# A minibinder at the strand edge of a DUF442 phosphohydrolase

## The starting design and its pose

The starting design is a minibinder of 73 residues that lays its first strand alongside a strand of its target, a predicted phosphohydrolase from Thiotrichales in the DUF442 family of the protein tyrosine phosphatase superfamily. All structures and binding effects described here are computed, and none has been measured.

Target sequence: MSTILNYRYINARLASSGQPLADEIQSIADAGYEAVINLAMPYSPNVLEDEGFRVISLGLDYYHIPVPWEEPTLAHLQRFCALMQMLEGRKVWVHCALNYRVSAFLFQYHRLVLGMPEADAKAVMLPEWEPDEVWQAFLQIDSNLTRSDPV

Starting binder sequence: SNRRRRYTGLVIIAEVEDVYKDANGQSVFVFKMRWPDDDDKIRYVVIYGDYYEEFDDLDDAEEYAKELAREGR

The two are predicted to dock like this:
């Protein structure tokens, strides 16, 4: 687990990373993960060919939300947060190319869906990351994404 | 394989196309799915709680998901 690119343990049911290698998909399955969420674009230079088929061959579900590095949107965040809520109670692995996108999405999920204070939610982000203007704007999205939101 | 049961955490490959919210904030998903035994076959699947319905056409899936979100179950 610790050898997977930019791996972070988040809690007993949640981990994040950059792109796992083919051999590392087996390690994710062996650790008891039940679903993999990929936020990378299919043209990423470190994409794993046939990743979805590799994941399901080991008995895990595979979900893809392609998020362009240059344009993360509220719609992407809404899809991700809804998917995380659907998978509540499952052991979930979330990755992109390098874990920058995922760490930002998980920060927003913990803050906006789980109601975690911003200072505490920052623990899911990669240390030493200095987000550019696009990602600073994404991290400042302040939409109520909880299940019980009014219309 | 029983395609109607793959949503329940059994093996799926899914891209999230859209999400709609019902009046209570519960999500209605539109997925683009592939199955391991038929890699040429793409289906659009609407999932709403335990409810599951397949479509050949994205527009049909989208219309159905919007209707479920508007009316509930």
């Amino acid at each position: 687990m610790s050898t997977i690119l930019n791996y972070r343990y988040i809690n007993a049911r949640l981990a994040s990373s950059g792109q796992p290698l083919a051999d590392e998909i087996q390690s994710i399955a062996d650790a008891g993960y039940e679903a993999v969420i990929n936020l990378a674009m299919p043209y990423s230079p470190n994409v794993l060919e046939d990743e979805g088929f590799r994941v399901i061959s080991l008995g895990l579900d595979y979900y893809h939300i392609p998020v362009p590095w240059e344009e993360p949107t509220l719609a992407h965040l809404q899809r991700f947060c809804a998917l995380m809520q659907m998978l509540e109670g499952r052991k979930v692995w979330v990755h992109c190319a390098l874990n920058y996108r995922v760490s930002a999405f998980l920060f927003q999920y913990h803050r906006l869906v789980l109601g975690m204070p911003e200072a505490d939610a920052k623990a899911v982000m990669l240390p030493e990351w200095e987000p550019d203007e696009v990602w600073q704007a994404f991290l400042q999205i302040d939409s109520n994404l909880t299940r019980s939101d009014p219309v | 394989s029983n395609r109607r049961r793959r949503y329940t955490g059994l093996v799926i490959i899914a891209e999230v196309e859209d999400v709609y919210k019902d009046a209570n904030g519960q999500s209605v998903f539109v997925f683009k799915m592939r199955w391991p035994d038929d890699d040429d076959k793409i289906r659009y699947v609407v999932i709403y709680g335990d409810y599951y319905e397949e479509f050949d056409d994205l527009d049909d899936a989208e219309e159905y998901a919007k209707e479920l979100a508007r009316e509930g179950r």

Binder residues I12, A14 and V16 form backbone hydrogen bonds along the target segment from D61 to H64, and side chains reach the helices on either side. On one flank, binder V11, I13 and P36 gather around target I56, with I13 also meeting target G52, F53 and Y62. On the other, binder V16, V19, F29 and F31 cover a surface that includes target Y63, I65, R79, A82, L83 and M86. Binder E15 rests against target P66.

Each mutant is made from, and compared with, the best design so far, called the reference. Mutated positions always belong to the binder.

## The target helix from R79 to M86

Against the target, D to K at position 18 makes for a far worse predicted binder. Binder D18, on the first strand, only grazes target R79, and the lysine mutant cannot be placed reliably on the target. The negative charge of aspartate may matter near this arginine even with little direct contact. The starting design remains the reference.

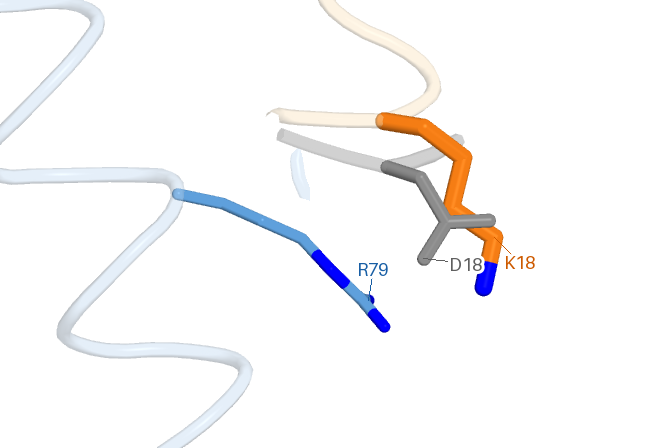
D to K at position 18, laid onto the reference pose, with the old side chain in gray, the new one in orange and target R79 in blue. Only one of the repeated predictions is pictured each time, with dashes for its possible hydrogen bonds; the description keeps to bonds found in a majority of the models.

Consider F to E at position 29, which is predicted to worsen binding greatly. From the second strand, binder F29 lies against target A82, L83 and M86, whereas the mutant has no dependable pose. Glutamate is costly to remove from water and is probably a poor substitute for a ring fitted to this nonpolar patch. Phenylalanine is retained.

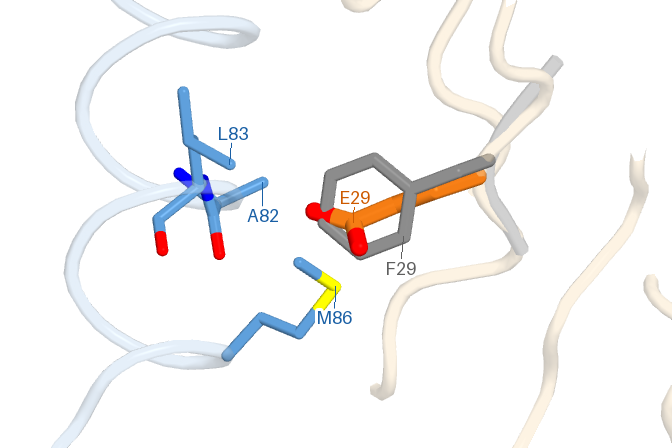
F to E at position 29, superposed on the reference pose beside target A82, L83 and M86.

With V to I at position 19, computed binding deteriorates sharply relative to the reference. Binder V19 sits against target R79 and A82, and with isoleucine the placement of the binder becomes uncertain. Both side chains are nonpolar and branch next to the backbone, so the result suggests little room for the added carbon. The mutation is dropped.

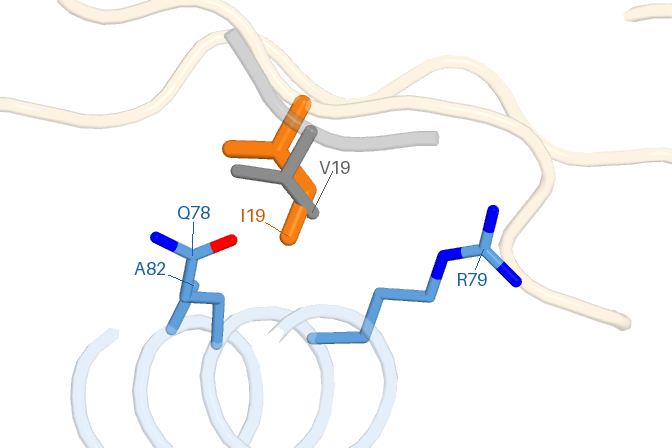
V to I at position 19, with target Q78, R79 and A82.

## The target's C-terminal segment and the binder's first helix

The mutant with G to W at position 25 is about equal to the reference in predicted binding. Binder G25 scarcely reaches target R147, while tryptophan leans on target T146 and R147. Additional contact at the periphery thus brings no evident benefit, and glycine stays.

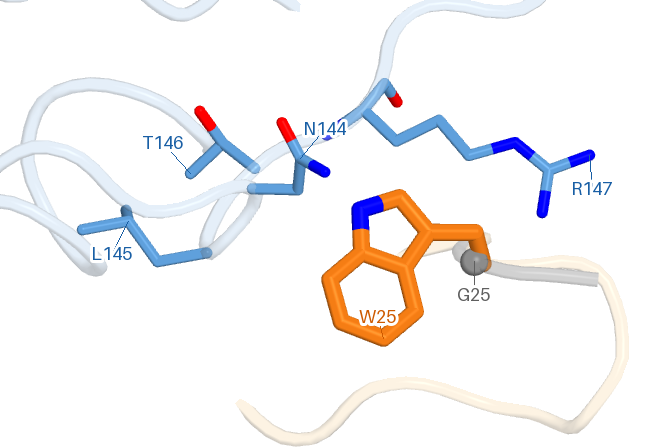
G to W at position 25, with target N144, L145, T146 and R147.

Changing Y to F at position 7 makes for an essentially unchanged binder in the predictions. Neither ring, in the binder's first helix, keeps a lasting contact with the target, which may be why the hydroxyl is dispensable. Binder V19 picks up a contact with target Q78, but the reference is not replaced.

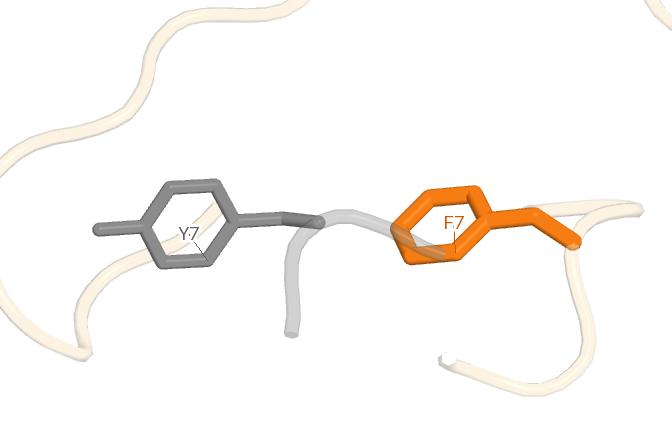
Y to F at position 7, with the earlier binder laid onto the new pose and no target residue near enough to draw.

## The helix face around target R79 and A82

Consider F to R at position 29, which is expected to weaken binding severely. The contacts of binder F29 with target A82, L83 and M86 give way to a complex that cannot be modelled with confidence. Since glutamate fares similarly, the likely problem is loss of the fitted nonpolar ring, whatever the sign of the charge. Arginine is not adopted.

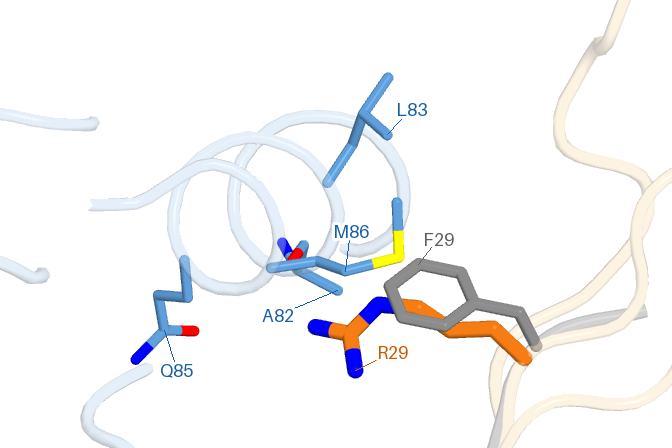
F to R at position 29, laid onto the reference pose with target A82, L83, Q85 and M86.

With F to Y at position 29, predicted binding falls far below that of the reference. Tyrosine preserves the ring that covers target A82, L83 and M86, yet no reliable pose emerges. Its hydroxyl adds both length and polarity, and either could be unwelcome in a snug hydrophobic site. Aromatic character alone appears insufficient, and binder F29 remains.

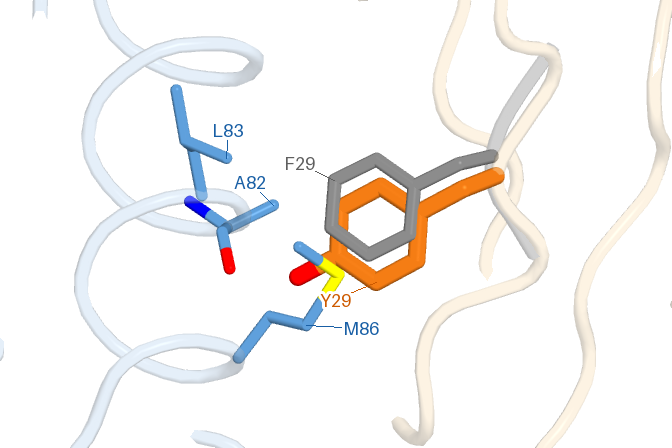
F to Y at position 29, overlaid on the reference pose with target A82, L83 and M86.

The mutant with D to Q at position 18 is a much weaker predicted binder than the reference. The light contact of binder D18 with target R79 again gives way to an uncertain pose. Glutamine is neutral, so repulsion by lysine cannot explain both results here, and loss of the carboxylate is the simpler inference. Aspartate is kept.

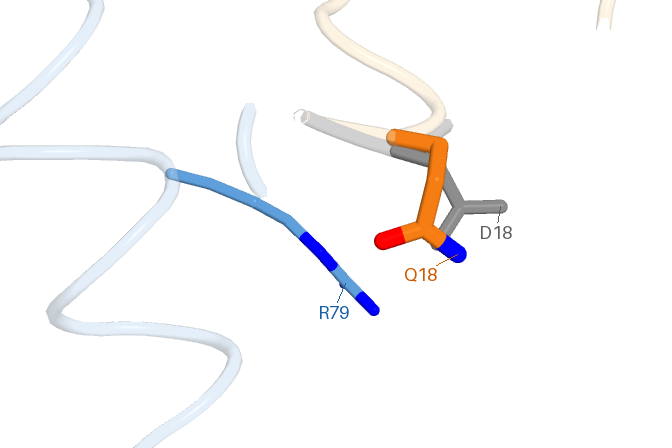
D to Q at position 18, superposed on the reference pose near target R79.

Against the target, V to L at position 19 makes for a worse computed binder. Leucine keeps the contact with target A82 but exchanges target R79 for Q78, while binder Q26 gains a hydrogen bond to target R147. The penalty is smaller than with isoleucine, though both are consistent with a site sized for valine. The reference stands.

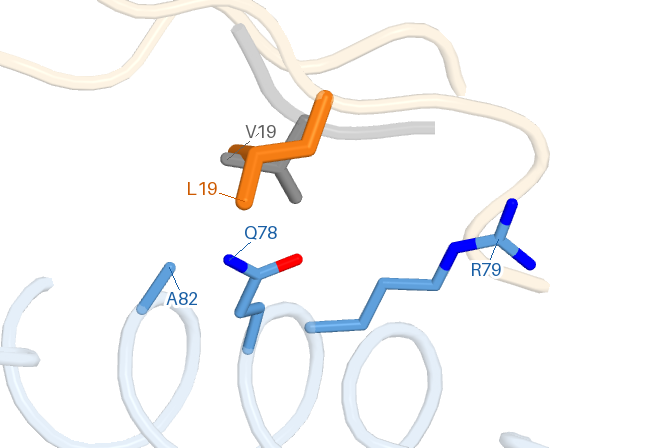
V to L at position 19, beside target Q78, R79 and A82.

## The strand edge and the rim near target R147

Consider I to L at position 12, which worsens modelled binding. The backbone hydrogen bonds to target D61 and Y62 survive, as does the contact with target Y63, but the residue no longer nestles against target D61. Elsewhere, binder F31 loses target M86 and binder D39 meets target F53. Moving the branch point of the side chain may alter how the whole binder sits, and isoleucine is retained.

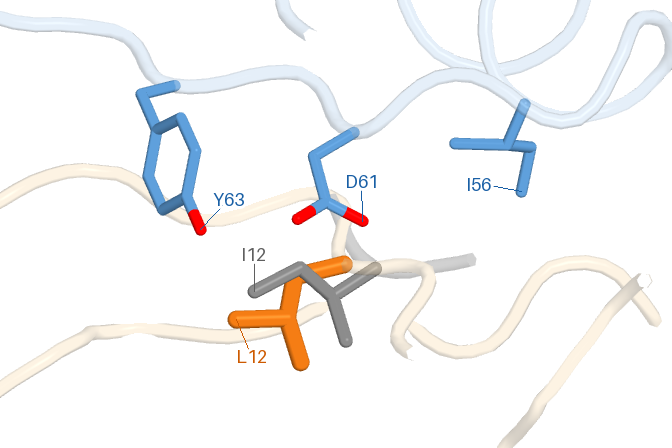
I to L at position 12, with target I56, D61 and Y63.

With Q to Y at position 26, predicted binding deteriorates relative to the reference. Binder Q26 only brushes target R147, whereas tyrosine lies against it. The contacts do not explain the loss, and the mutation is set aside.

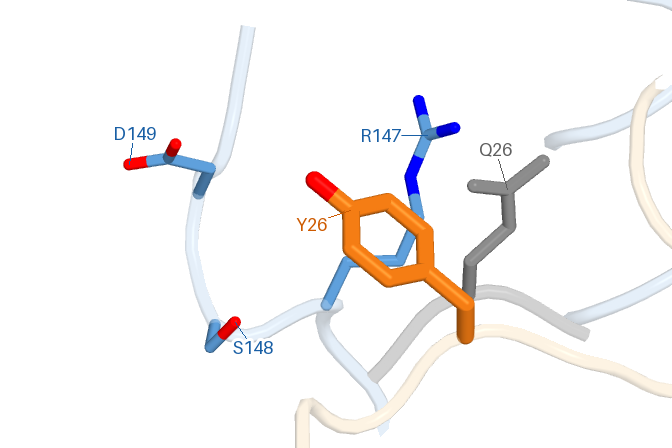
Q to Y at position 26, with target R147, S148 and D149.

## The patch around target F53 and I56

The mutant with V to P at position 11 is a stronger predicted binder than the reference. Binder V11 contacts target I56 and G59, and in this model proline keeps only the former, so added contact does not account for the gain. Proline restricts backbone rotation and may hold the loop in a shape suited to the strand pairing that follows it. This mutant becomes the reference.

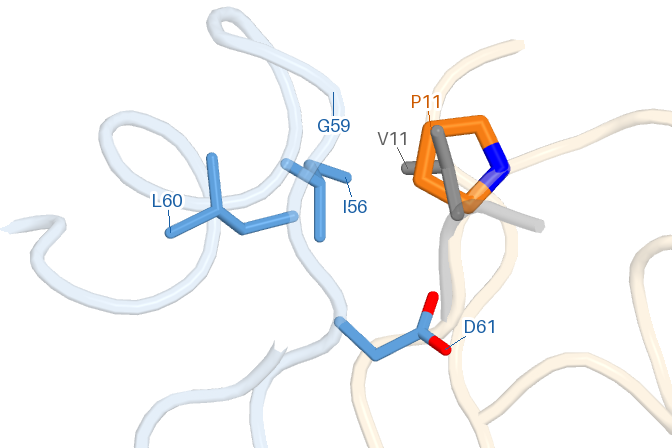
V to P at position 11, with target I56, G59, L60 and D61.

Changing I to L at position 13 makes for a better binder in the predictions. In the proline-containing reference, binder I13 touches only target G52 and I56. Leucine keeps these and reaches target F53 and Y62, as isoleucine does in the starting design, although binder A14 loses its contact with target Y63. Branching farther from the backbone plausibly fills the space between the target's helix and strand more comfortably. The new reference carries both P11 and L13.

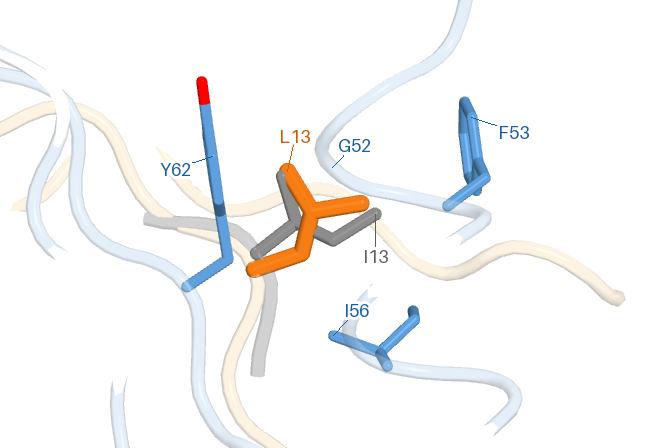
I to L at position 13, with target G52, F53, I56 and Y62.

Consider P to K at position 36, which is computed to worsen binding greatly. Binder P36 rests on target I56, but lysine lies against target F53 and the pose moves. Binder L10 now meets target I56, and binder I12 meets target G52 and F53. Contacts present in the reference are lost: binder P11 leaves target I56 and G59, and the salt bridge from binder R5 to target D61 breaks. The compact, rigid proline seems to help seat this whole flank, and it is kept.

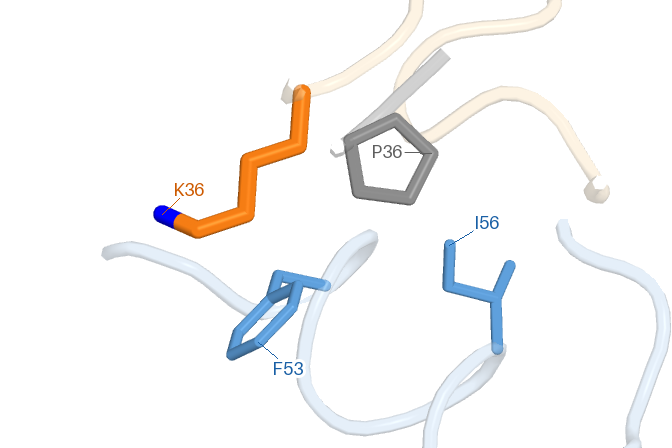
P to K at position 36, with target F53 and I56.

With D to A at position 40, predicted binding persists at about the level of the reference. Neither side chain in this binder loop engages the target consistently. Unlike that of binder D18, this carboxylate appears to contribute little to the interface. The mutation is not carried forward.

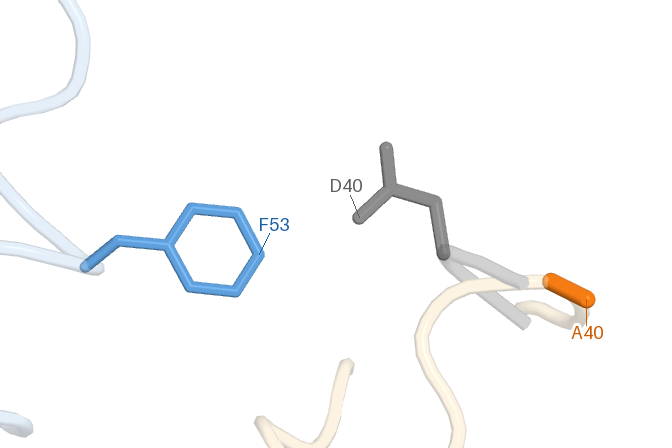
D to A at position 40, with target F53.

## The patch at target M86 and the strand near H64

The mutant with F to E at position 29, now made alongside binder P11 and L13, is a far weaker predicted binder than the reference. Without the ring over target A82, L83 and M86, the complex again lacks a trustworthy pose. The gains on the opposite flank evidently cannot compensate, and the reference is unchanged.

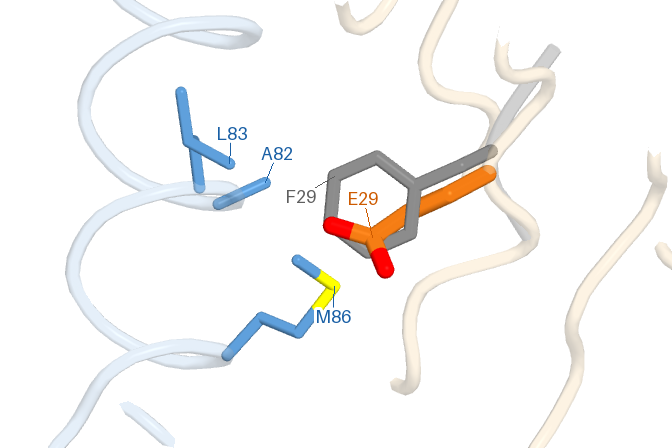
F to E at position 29, laid onto the reference pose next to target A82, L83 and M86.

Against the target, E to D at position 15 makes for a much worse modelled binder. In the reference, binder E15 lies along target H64 and P66. Aspartate trades these contacts for a hydrogen bond to target H64, and the binder shifts. Because the charge is conserved, the extra methylene of glutamate probably supplies useful reach and contact surface. Glutamate stays.

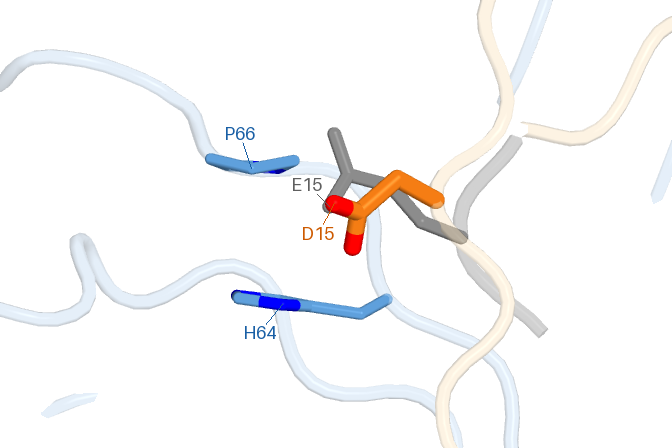
E to D at position 15, with target H64 and P66.

Consider F to W at position 29, which is predicted to impair binding severely. Where phenylalanine fits against target A82, L83 and M86, tryptophan leaves the binder without a well-defined placement. Indole is largely hydrophobic, but it is bulkier and carries a polar NH, so the result supports a site selective for shape as well as nonpolar character. The mutation is discarded.

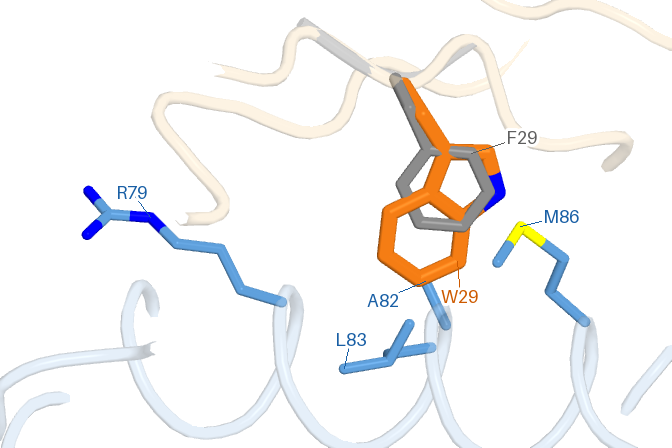
F to W at position 29, superposed on the reference pose with target R79, A82, L83 and M86.

## The interface as a whole

The best design combines V to P at position 11 with I to L at position 13. It is predicted to bind far better than the starting design, and its interface is modelled with confidence.

Final binder sequence: SNRRRRYTGLPILAEVEDVYKDANGQSVFVFKMRWPDDDDKIRYVVIYGDYYEEFDDLDDAEEYAKELAREGR

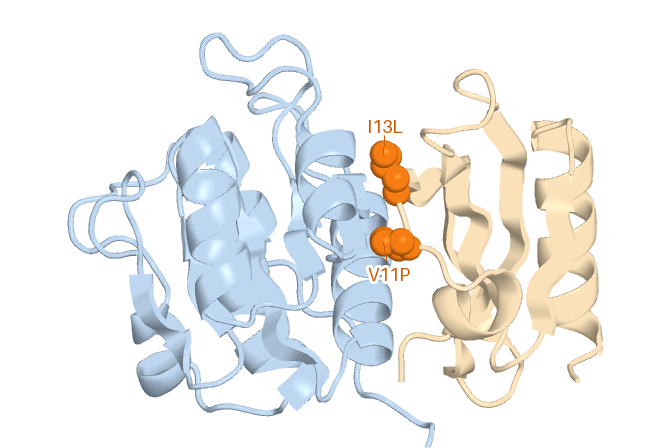
The final complex, with the target in pale blue, the binder in pale orange and the side chains that differ from the start, P11 and L13, as orange spheres.

The predictions favor a binder that pairs its backbone at positions 12, 14 and 16 with target D61 to H64 and fits side chains closely on both flanks. Along this pairing, isoleucine is preferred to leucine at position 12, and glutamate to aspartate at position 15. In the final model, binder N2 and R5 also engage target D61, although no mutant tests them.

Around target F53 and I56, the favored residues are proline at position 11, leucine at position 13 and proline at position 36, a combination of restrained loops and nonpolar contact. On the opposite helix, they are phenylalanine at position 29, over target A82, L83 and M86, the small valine at position 19, and aspartate at position 18, which forms a salt bridge with target R79 in the final model. Binder F31, also untested, completes this flank against target Y63 and M86.

The changes to avoid, according to these predictions, are adding charge, polarity or bulk at position 29, enlarging position 19, removing the negative charge at position 18, shortening position 15 and placing lysine at position 36. Aromatic residues at positions 25 and 26 add contact near target R147 without improving predicted binding, and the mutations at positions 7 and 40 matter little. This target appears to reward precise fit beside the paired strands more than extra contact at the rim.